# Design review: a minibinder for an Amycolatopsis DUF3846 protein

The target is a DUF3846 domain-containing protein from Amycolatopsis.

Target sequence: MTDLQALVVTPDGEIEEKYLPASTMDFLDALHATINCDTAEAVRLGPDGRRATMWVDVDARLPMANDYATALVFAFNGDVHQRYYGTAVFLGAPDRAGDDTSLPDEAAIFLRHVMFRIKRGNLSVRNFREGDF

Starting binder sequence: MKKKKSKITAFEFELTNKKGEVLLIVEAVRYGGDKTLIIKYNPEVEDEEDIEDIDFFIDFLISFMGKKGWDIIIKEL

In silico complex, binder last:
Amino acid sequence: MTDLQALVVTPDGEIEEKYLPASTMDFLDALHATINCDTAEAVRLGPDGRRATMWVDVDARLPMANDYATALVFAFNGDVHQRYYGTAVFLGAPDRAGDDTSLPDEAAIFLRHVMFRIKRGNLSVRNFREGDF
Amino acid sequence: MKKKKSKITAFEFELTNKKGEVLLIVEAVRYGGDKTLIIKYNPEVEDEEDIEDIDFFIDFLISFMGKKGWDIIIKEL
């Protein structure tokens, strides 16, 4: 059974390469432990959601906003509709059978390039405003 | 029954260098179905690598976000 290659982006902008089990039950356990959450949500990235998948805590609970994850969703998708919190785990898009896949090299290179430019300094997301319009 | 929380209508990305100087502020605003991206760069930045980062992000935002339906305004801080 082949492990899935992921990139983990923490709220302080650290990037870690991590290998997660490919079996469904072991994958979810490892994913939740990596994020430190009870339930994760999948955010589809890139054209038609086929370039990558970001996994984050669905509850958006404090303690820490992940402005790097928020910026990365904006960079991948050309838009972002919420602030993300906690550790983010980047994997590939599901295959045709719906199975999780490793983060493709091209998506990893893009992610690292954006992060490299951001991390020469510091990034913050500010002035979030919400409306009922 | 409680209303669902509405979508975010405006936000800003602020990029600073290690000295704490603001390099770039990118404000995204949604109104009536229109999307506007206001890119505000710091004209006082003199460090060549910081200038290259500003140029990289402006070029990326124009070429990519314009294709995603954002109206783009560029101005000085």

Every structure and binding outcome described here is a computational prediction rather than a measurement.

## Variant 1

The binder mutations K7T, F57Y and M65N are computed to be strongly unfavorable. In the starting design, K7 makes a backbone hydrogen bond with target G131, while on the binder's helix F57 lies against target R117 and M65 covers target F74 and G78. The variant cannot be placed reliably on the target. Added polarity on the helix's contact face may be responsible, and the starting design is kept.

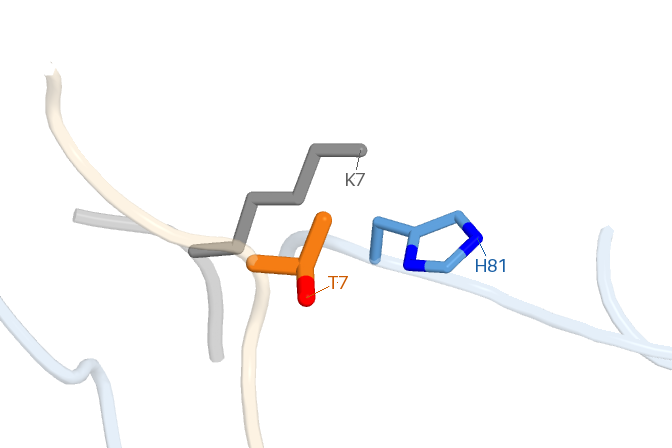
K7T near target H81, with the old side chain in gray, the new one in orange and the target in blue. Dashes in these pictures mark polar contacts in a single prediction; only those that persist from model to model count as bonds in the text.

## Variant 2

Pairing F57W with M65A is computed to be very unfavorable, and neither is kept. No dependable binding mode emerges. Tryptophan may be too bulky beside target R117, and alanine is probably too short to replace methionine against target F74 and G78.

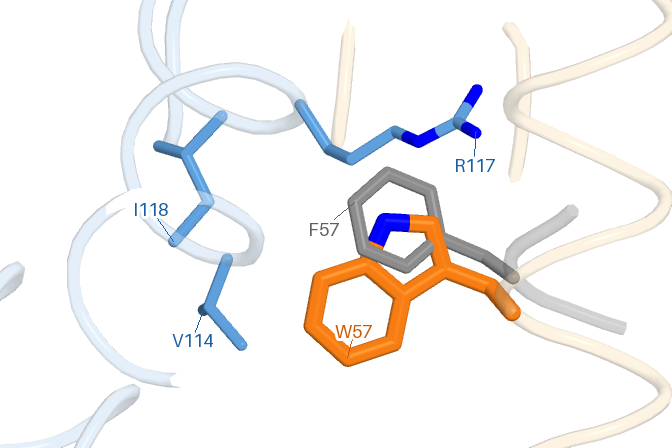
F57W with target V114, R117 and I118.

## Variant 3

S6N, E14Y and L37Y together are computed to be highly unfavorable and are dropped. Binder position 6 stays peripheral. Y14 still leans on target R126 but loses the salt bridge, while Y37 keeps its contact with target F74 and adds hydrogen bonds to target G78 and D79. Contacts are lost at binder I8, T9 and E12, suggesting that the local gains come with a poorer fit of the first strand.

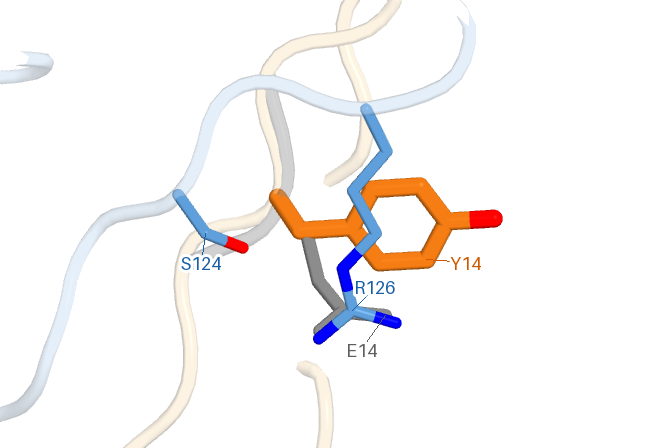
E14Y beside target S124 and R126.

## Variant 4

With F13I and F60R, the effect is computed to be strongly unfavorable, so the starting design stands. Binder F13 normally nestles among target T70, A71, F74, L123 and V125, and binder F60 meets target A75 and F110. The variant's placement is uncertain, but isoleucine may underfill the first site while arginine brings charge to the nonpolar second.

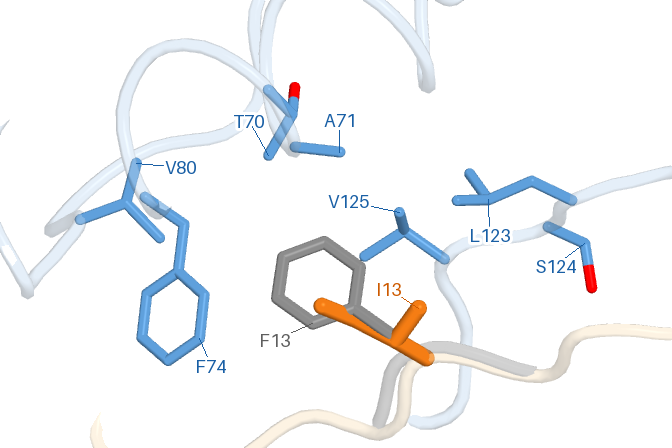
F13I among target T70, A71, F74, L123 and V125.

## Variant 5

E12D plus K68S is computed to be unfavorable and is not adopted. D12 retains the salt bridge to target R126 and the hydrogen bond to target N127, and S68 still touches target G78. The losses lie elsewhere: a hydrogen bond from binder T16 to target N122, and the contact of binder L37 with target F74. The shorter side chains may subtly shift how the binder sits.

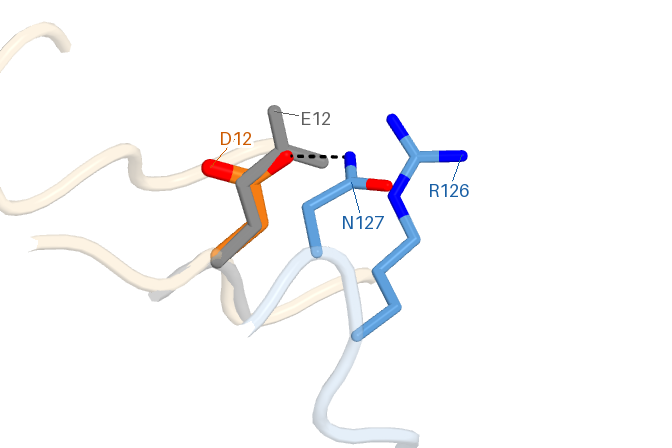
E12D with target R126 and N127.

## Variant 6

The combination of E14D and D53G is computed to be unfavorable by a wide margin and is discarded. Originally, E14 forms a salt bridge with target R126, and D53 does so with target R117 and R120. No trustworthy complex is predicted for the variant. Aspartate has less reach and suits strands poorly, and glycine tends to loosen helices, so either could contribute.

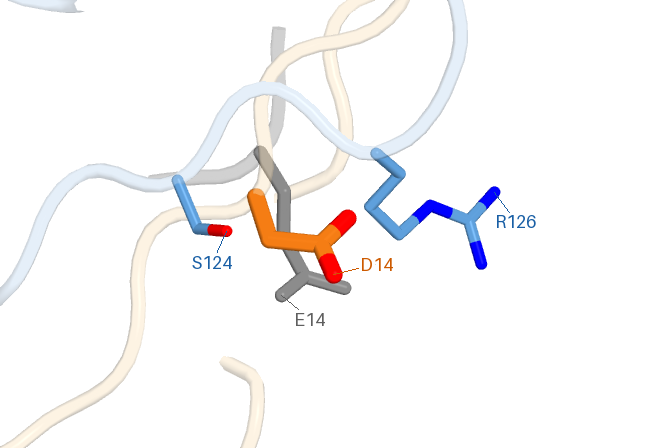
E14D next to target S124 and R126.

## Variant 7

E14M with D50R is computed to be roughly neutral, leaving the best design so far unchanged. M14 keeps its backbone pairing with target S124 and rests against target R126 without a salt bridge. R50 touches target R120, putting like charges together where there was an attraction. Those salt bridges appear dispensable here, although new contacts from binder K18 to target K119 and G121 may compensate.

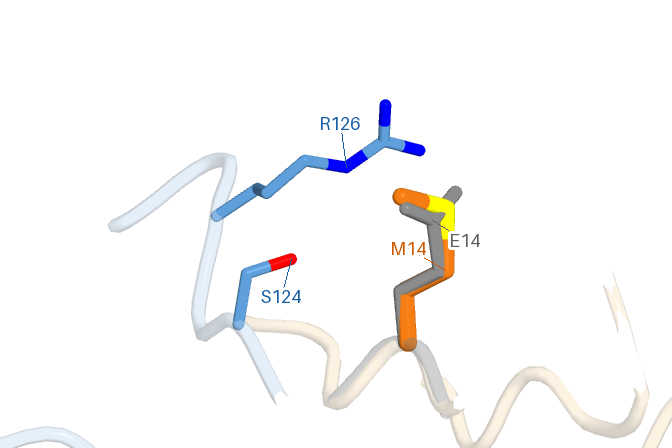
E14M alongside target S124 and R126.

## Variant 8

Introducing F13Y, K35R and F56I is computed to be very unfavorable, and all are set aside. Beforehand, F13 occupies the largely nonpolar site around target F74, K35 pairs with target D79, and F56 lies against target H113 and R117. The new contacts cannot be read with confidence. Burying a hydroxyl at binder position 13 is one plausible cost, and losing the ring at 56 is another.

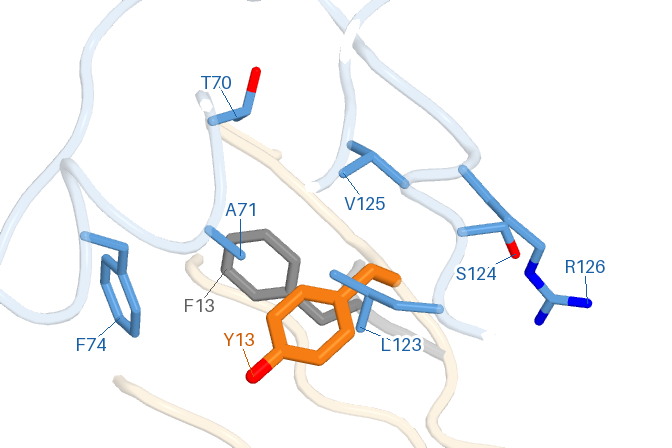
F13Y, overlaid on the earlier design's pose, with target T70, A71, F74, L123 and V125.

## Variant 9

F11E and K18Y are computed to be strongly unfavorable and go no further. In the starting design, F11 contacts target F74, V80 and F128, and K18 lies along target R120. The variant finds no well-defined position, possibly because a carboxylate is costly among those hydrophobic residues, though K18Y may share the blame.

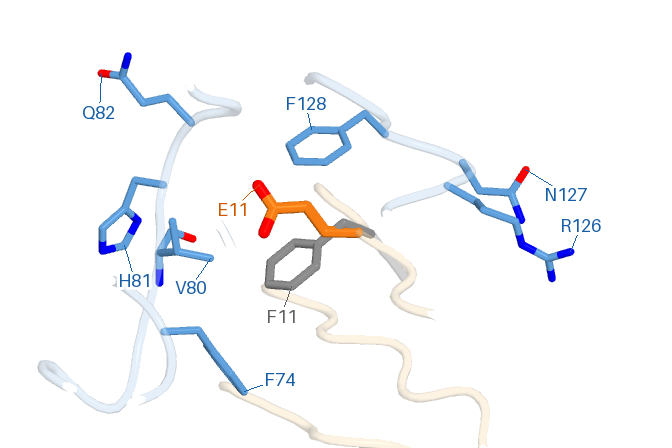
F11E, superimposed on the earlier design's pose, near target F74, V80 and F128.

## Variant 10

The set K7Y, E12T and M65Y is computed to be highly unfavorable and is not retained. It removes the charge that pairs with target R126 and puts a rigid ring where flexible methionine meets target F74 and G78. Crowding there is conceivable, but without a reliable complex the cause stays open.

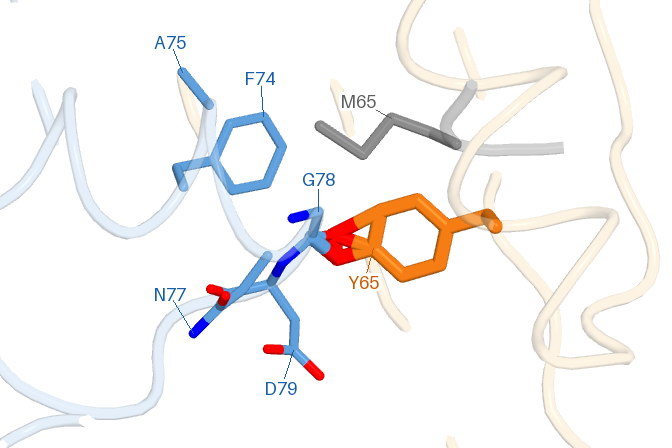
M65Y with target F74, A75, N77, G78 and D79.

## Variant 11

Together, E14N and D50G are computed to be very unfavorable, and the starting design remains. The salt bridges from these positions to target R126 and R120 are no longer possible, and the binding mode is unresolved. Variant 7 gives up the same bridges at no evident net cost, so weaker strand and helix preferences of asparagine and glycine are a likelier explanation.

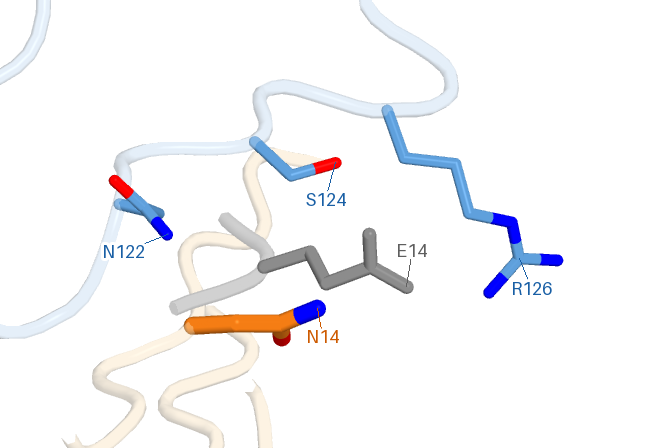
E14N near target N122, S124 and R126.

## Variant 12

K7P, R30I and E49D are computed to be strongly unfavorable as a group, which is rejected. Binder R30 ordinarily forms a salt bridge with target D79 and a hydrogen bond to the backbone of target V80, neither of which an isoleucine side chain can supply. D49 may also reach target R120 less easily than glutamate. The modelled arrangement is too uncertain to confirm either idea.

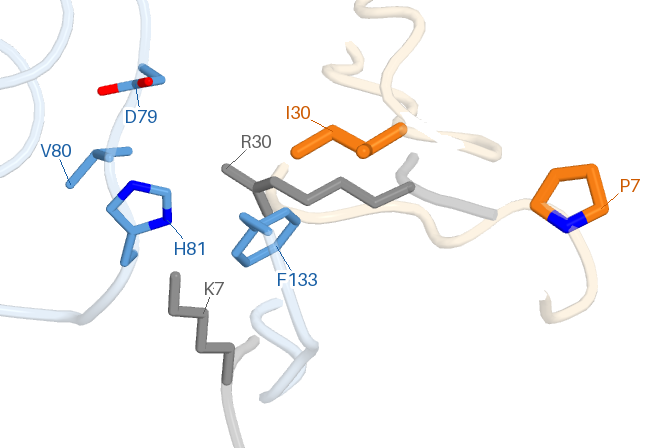
R30I and K7P with target D79, V80, H81 and F133.

## Variant 13

For L15M with I25P, the result is computed to be highly unfavorable, and both are abandoned. L15 originally sits against target I118, whereas I25 only grazes target R126. The variant has no convincing docked position. Proline removes a backbone hydrogen-bond donor from the second strand, so the damage may be to the binder's own fold.

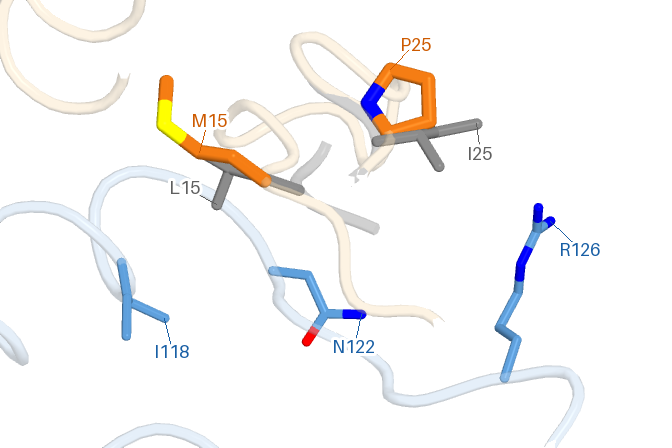
L15M and I25P, laid over the earlier design's pose, with target I118, N122 and R126.

## Variant 14

A10N, F13A and F64I are computed to be unfavorable by a large margin and are not carried forward. N10 preserves the contacts with target R129. A13, however, only brushes target L123 to V125 and leaves target T70, A71 and F74 behind, while I64 loses phenylalanine's contacts with target F76 to G78. An emptied site at binder position 13 is a plausible cause, in line with variants 4 and 8.

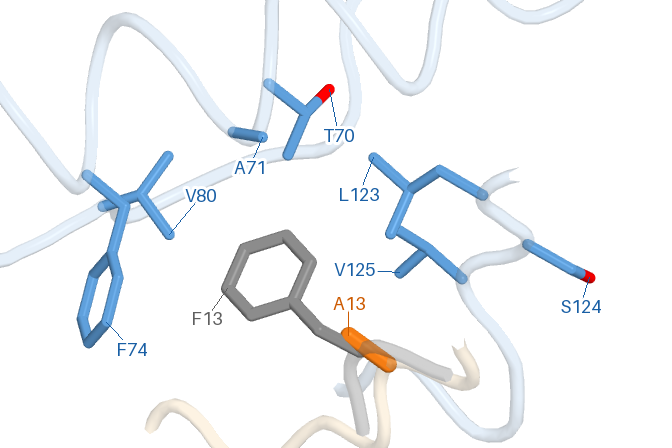
F13A amid target T70, A71, F74, L123 and V125.

## Variant 15

Combining E12Q and I25W is computed to be strongly unfavorable, so neither stays. Q12 keeps a hydrogen bond to target N127 but loses the salt bridge with target R126, against which W25 now rests. Binder T9 loses a hydrogen bond to target R129, and binder W70 loses contact with target D79. The bulky tryptophan may be shifting the interface.

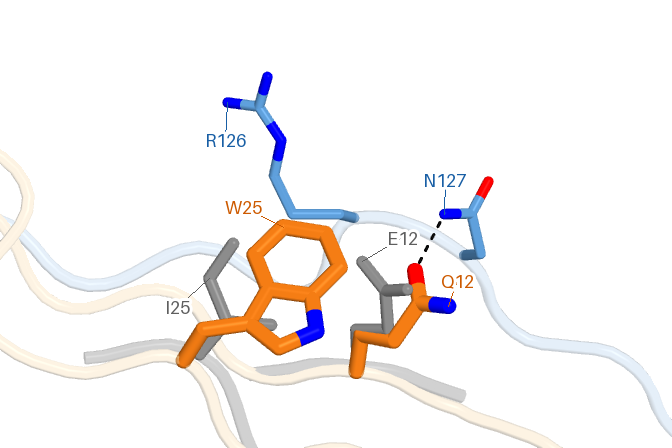
E12Q and I25W beside target R126 and N127.

## Variant 16

E27Y with R30K is computed to be very unfavorable and is dropped. Binder position 27 has no persistent target contact before or after. K30 reproduces arginine's bonds to target D79 and V80 and adds one to target H81. Binder E12, T16 and W70 give up some contacts, but these changes do not readily explain so large a penalty.

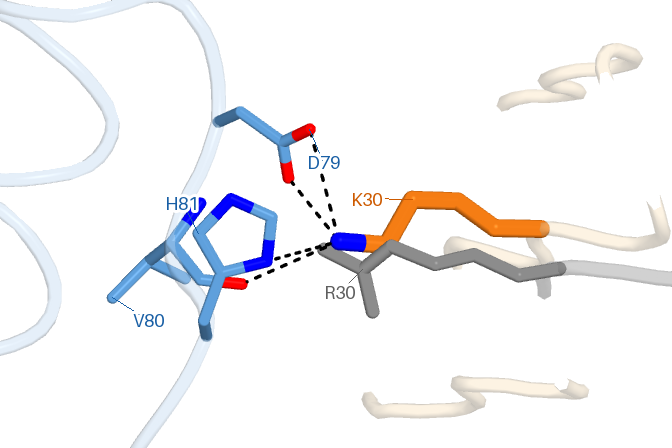
R30K with target D79, V80 and H81.

## Variant 17

K7P, T16S and D53N together are computed to be favorable, and this variant becomes the best design so far. P7 gives up the backbone hydrogen bond with target G131, and S16 keeps only the backbone pairing with target N122. N53 exchanges salt bridges to target R117 and R120 for a hydrogen bond to the R117 backbone, while still touching R120. That bond, or a loop stiffened by proline, may help, but the contact changes are mostly losses and leave the gain unexplained.

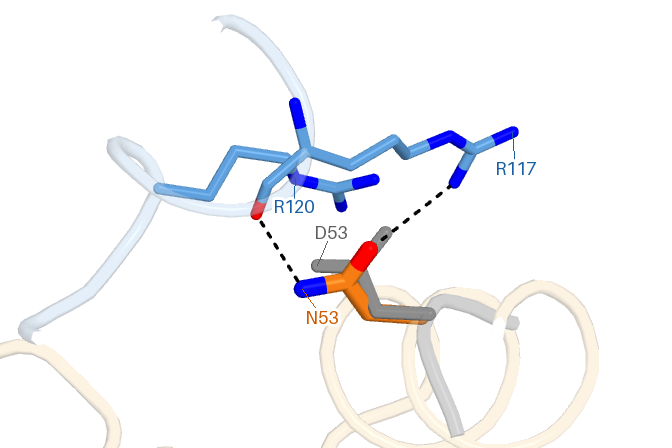
D53N near target R117 and R120.

## Variant 18

Adding E12T and E27D to variant 17 is computed to be favorable, and both are carried forward. T12 lies against target R126 and keeps their backbone pairing without the salt bridge, while position 27 still makes no lasting target contact. Binder A10 switches its backbone partner from target R129 to F128, binder I8 pairs with target E130, and binder F11 leaves target F74 and F128.

Threonine suits strands and may support this altered pairing. E12T also appears in the unfavorable variant 10, so it does not guarantee a gain.

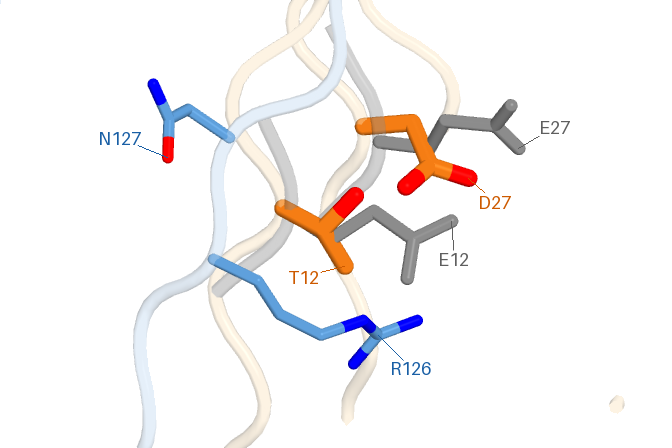
E12T and E27D with target R126 and N127.

## Variant 19

On top of variant 18, T9N and F64K are computed to be favorable and are kept. N9 stays against target R129, adding a hydrogen bond to target N127 and a contact with target F133. K64 trades the ring's contacts with target F76 to G78 for a hydrogen bond to the F76 backbone. Binder K5 also gains a salt bridge with target E130. Polar side chains seem to find useful partners here, though their separate contributions are unknown.

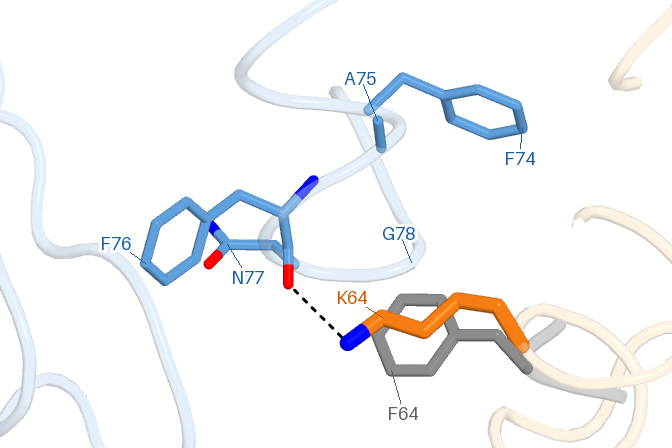
F64K beside target F74, A75, F76, N77 and G78.

## What the target asks of a binder

Variant 19 is the best design overall. Its accumulated mutations, K7P, T9N, E12T, T16S, E27D, D53N and F64K, are computed to be strongly favorable relative to the start.

Final binder sequence: MKKKKSPINAFTFELSNKKGEVLLIVDAVRYGGDKTLIIKYNPEVEDEEDIENIDFFIDFLISKMGKKGWDIIIKEL

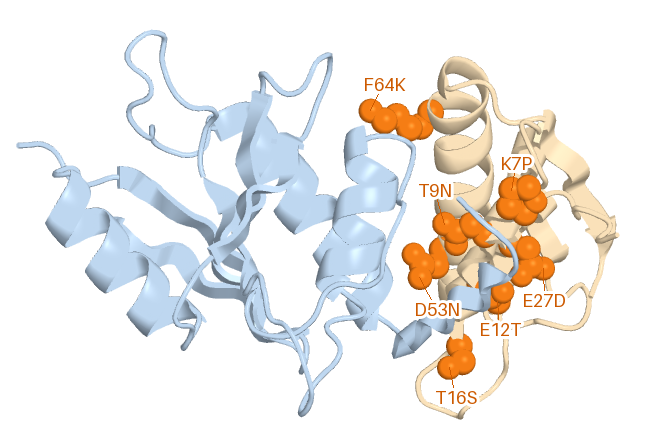
The whole final complex, with the target in pale blue, the binder in pale orange and side chains that differ from the start as orange spheres.

The predictions favor a first binder strand that pairs its backbone with target N122 to E130, supported by hydrophobic contacts. Every variant combines mutations, so preferences at single positions are inferences. The favored designs keep binder F13 in the site formed by target T70, A71, F74 and V125, F11 against target V80, and L15 against target I118. On the binder's helix they keep F56 and F57 beside target R117, F60 against target A75 and F110, and M65 over target F74 and G78.

Around this core, they retain positive binder residues R30 and K35 facing target D79, and acidic ones facing target R120 and R126. Not every salt bridge appears necessary: the best design has uncharged threonine at binder position 12 and asparagine at 53, along with hydrogen-bonding side chains at 9 and 64.

The predictions disfavor variants that replace binder F13 or M65, put charge at 11 or 60, or introduce glycine into the helix or proline into the second strand. They favor leaving the hydrophobic core intact and tuning the polar contacts around it.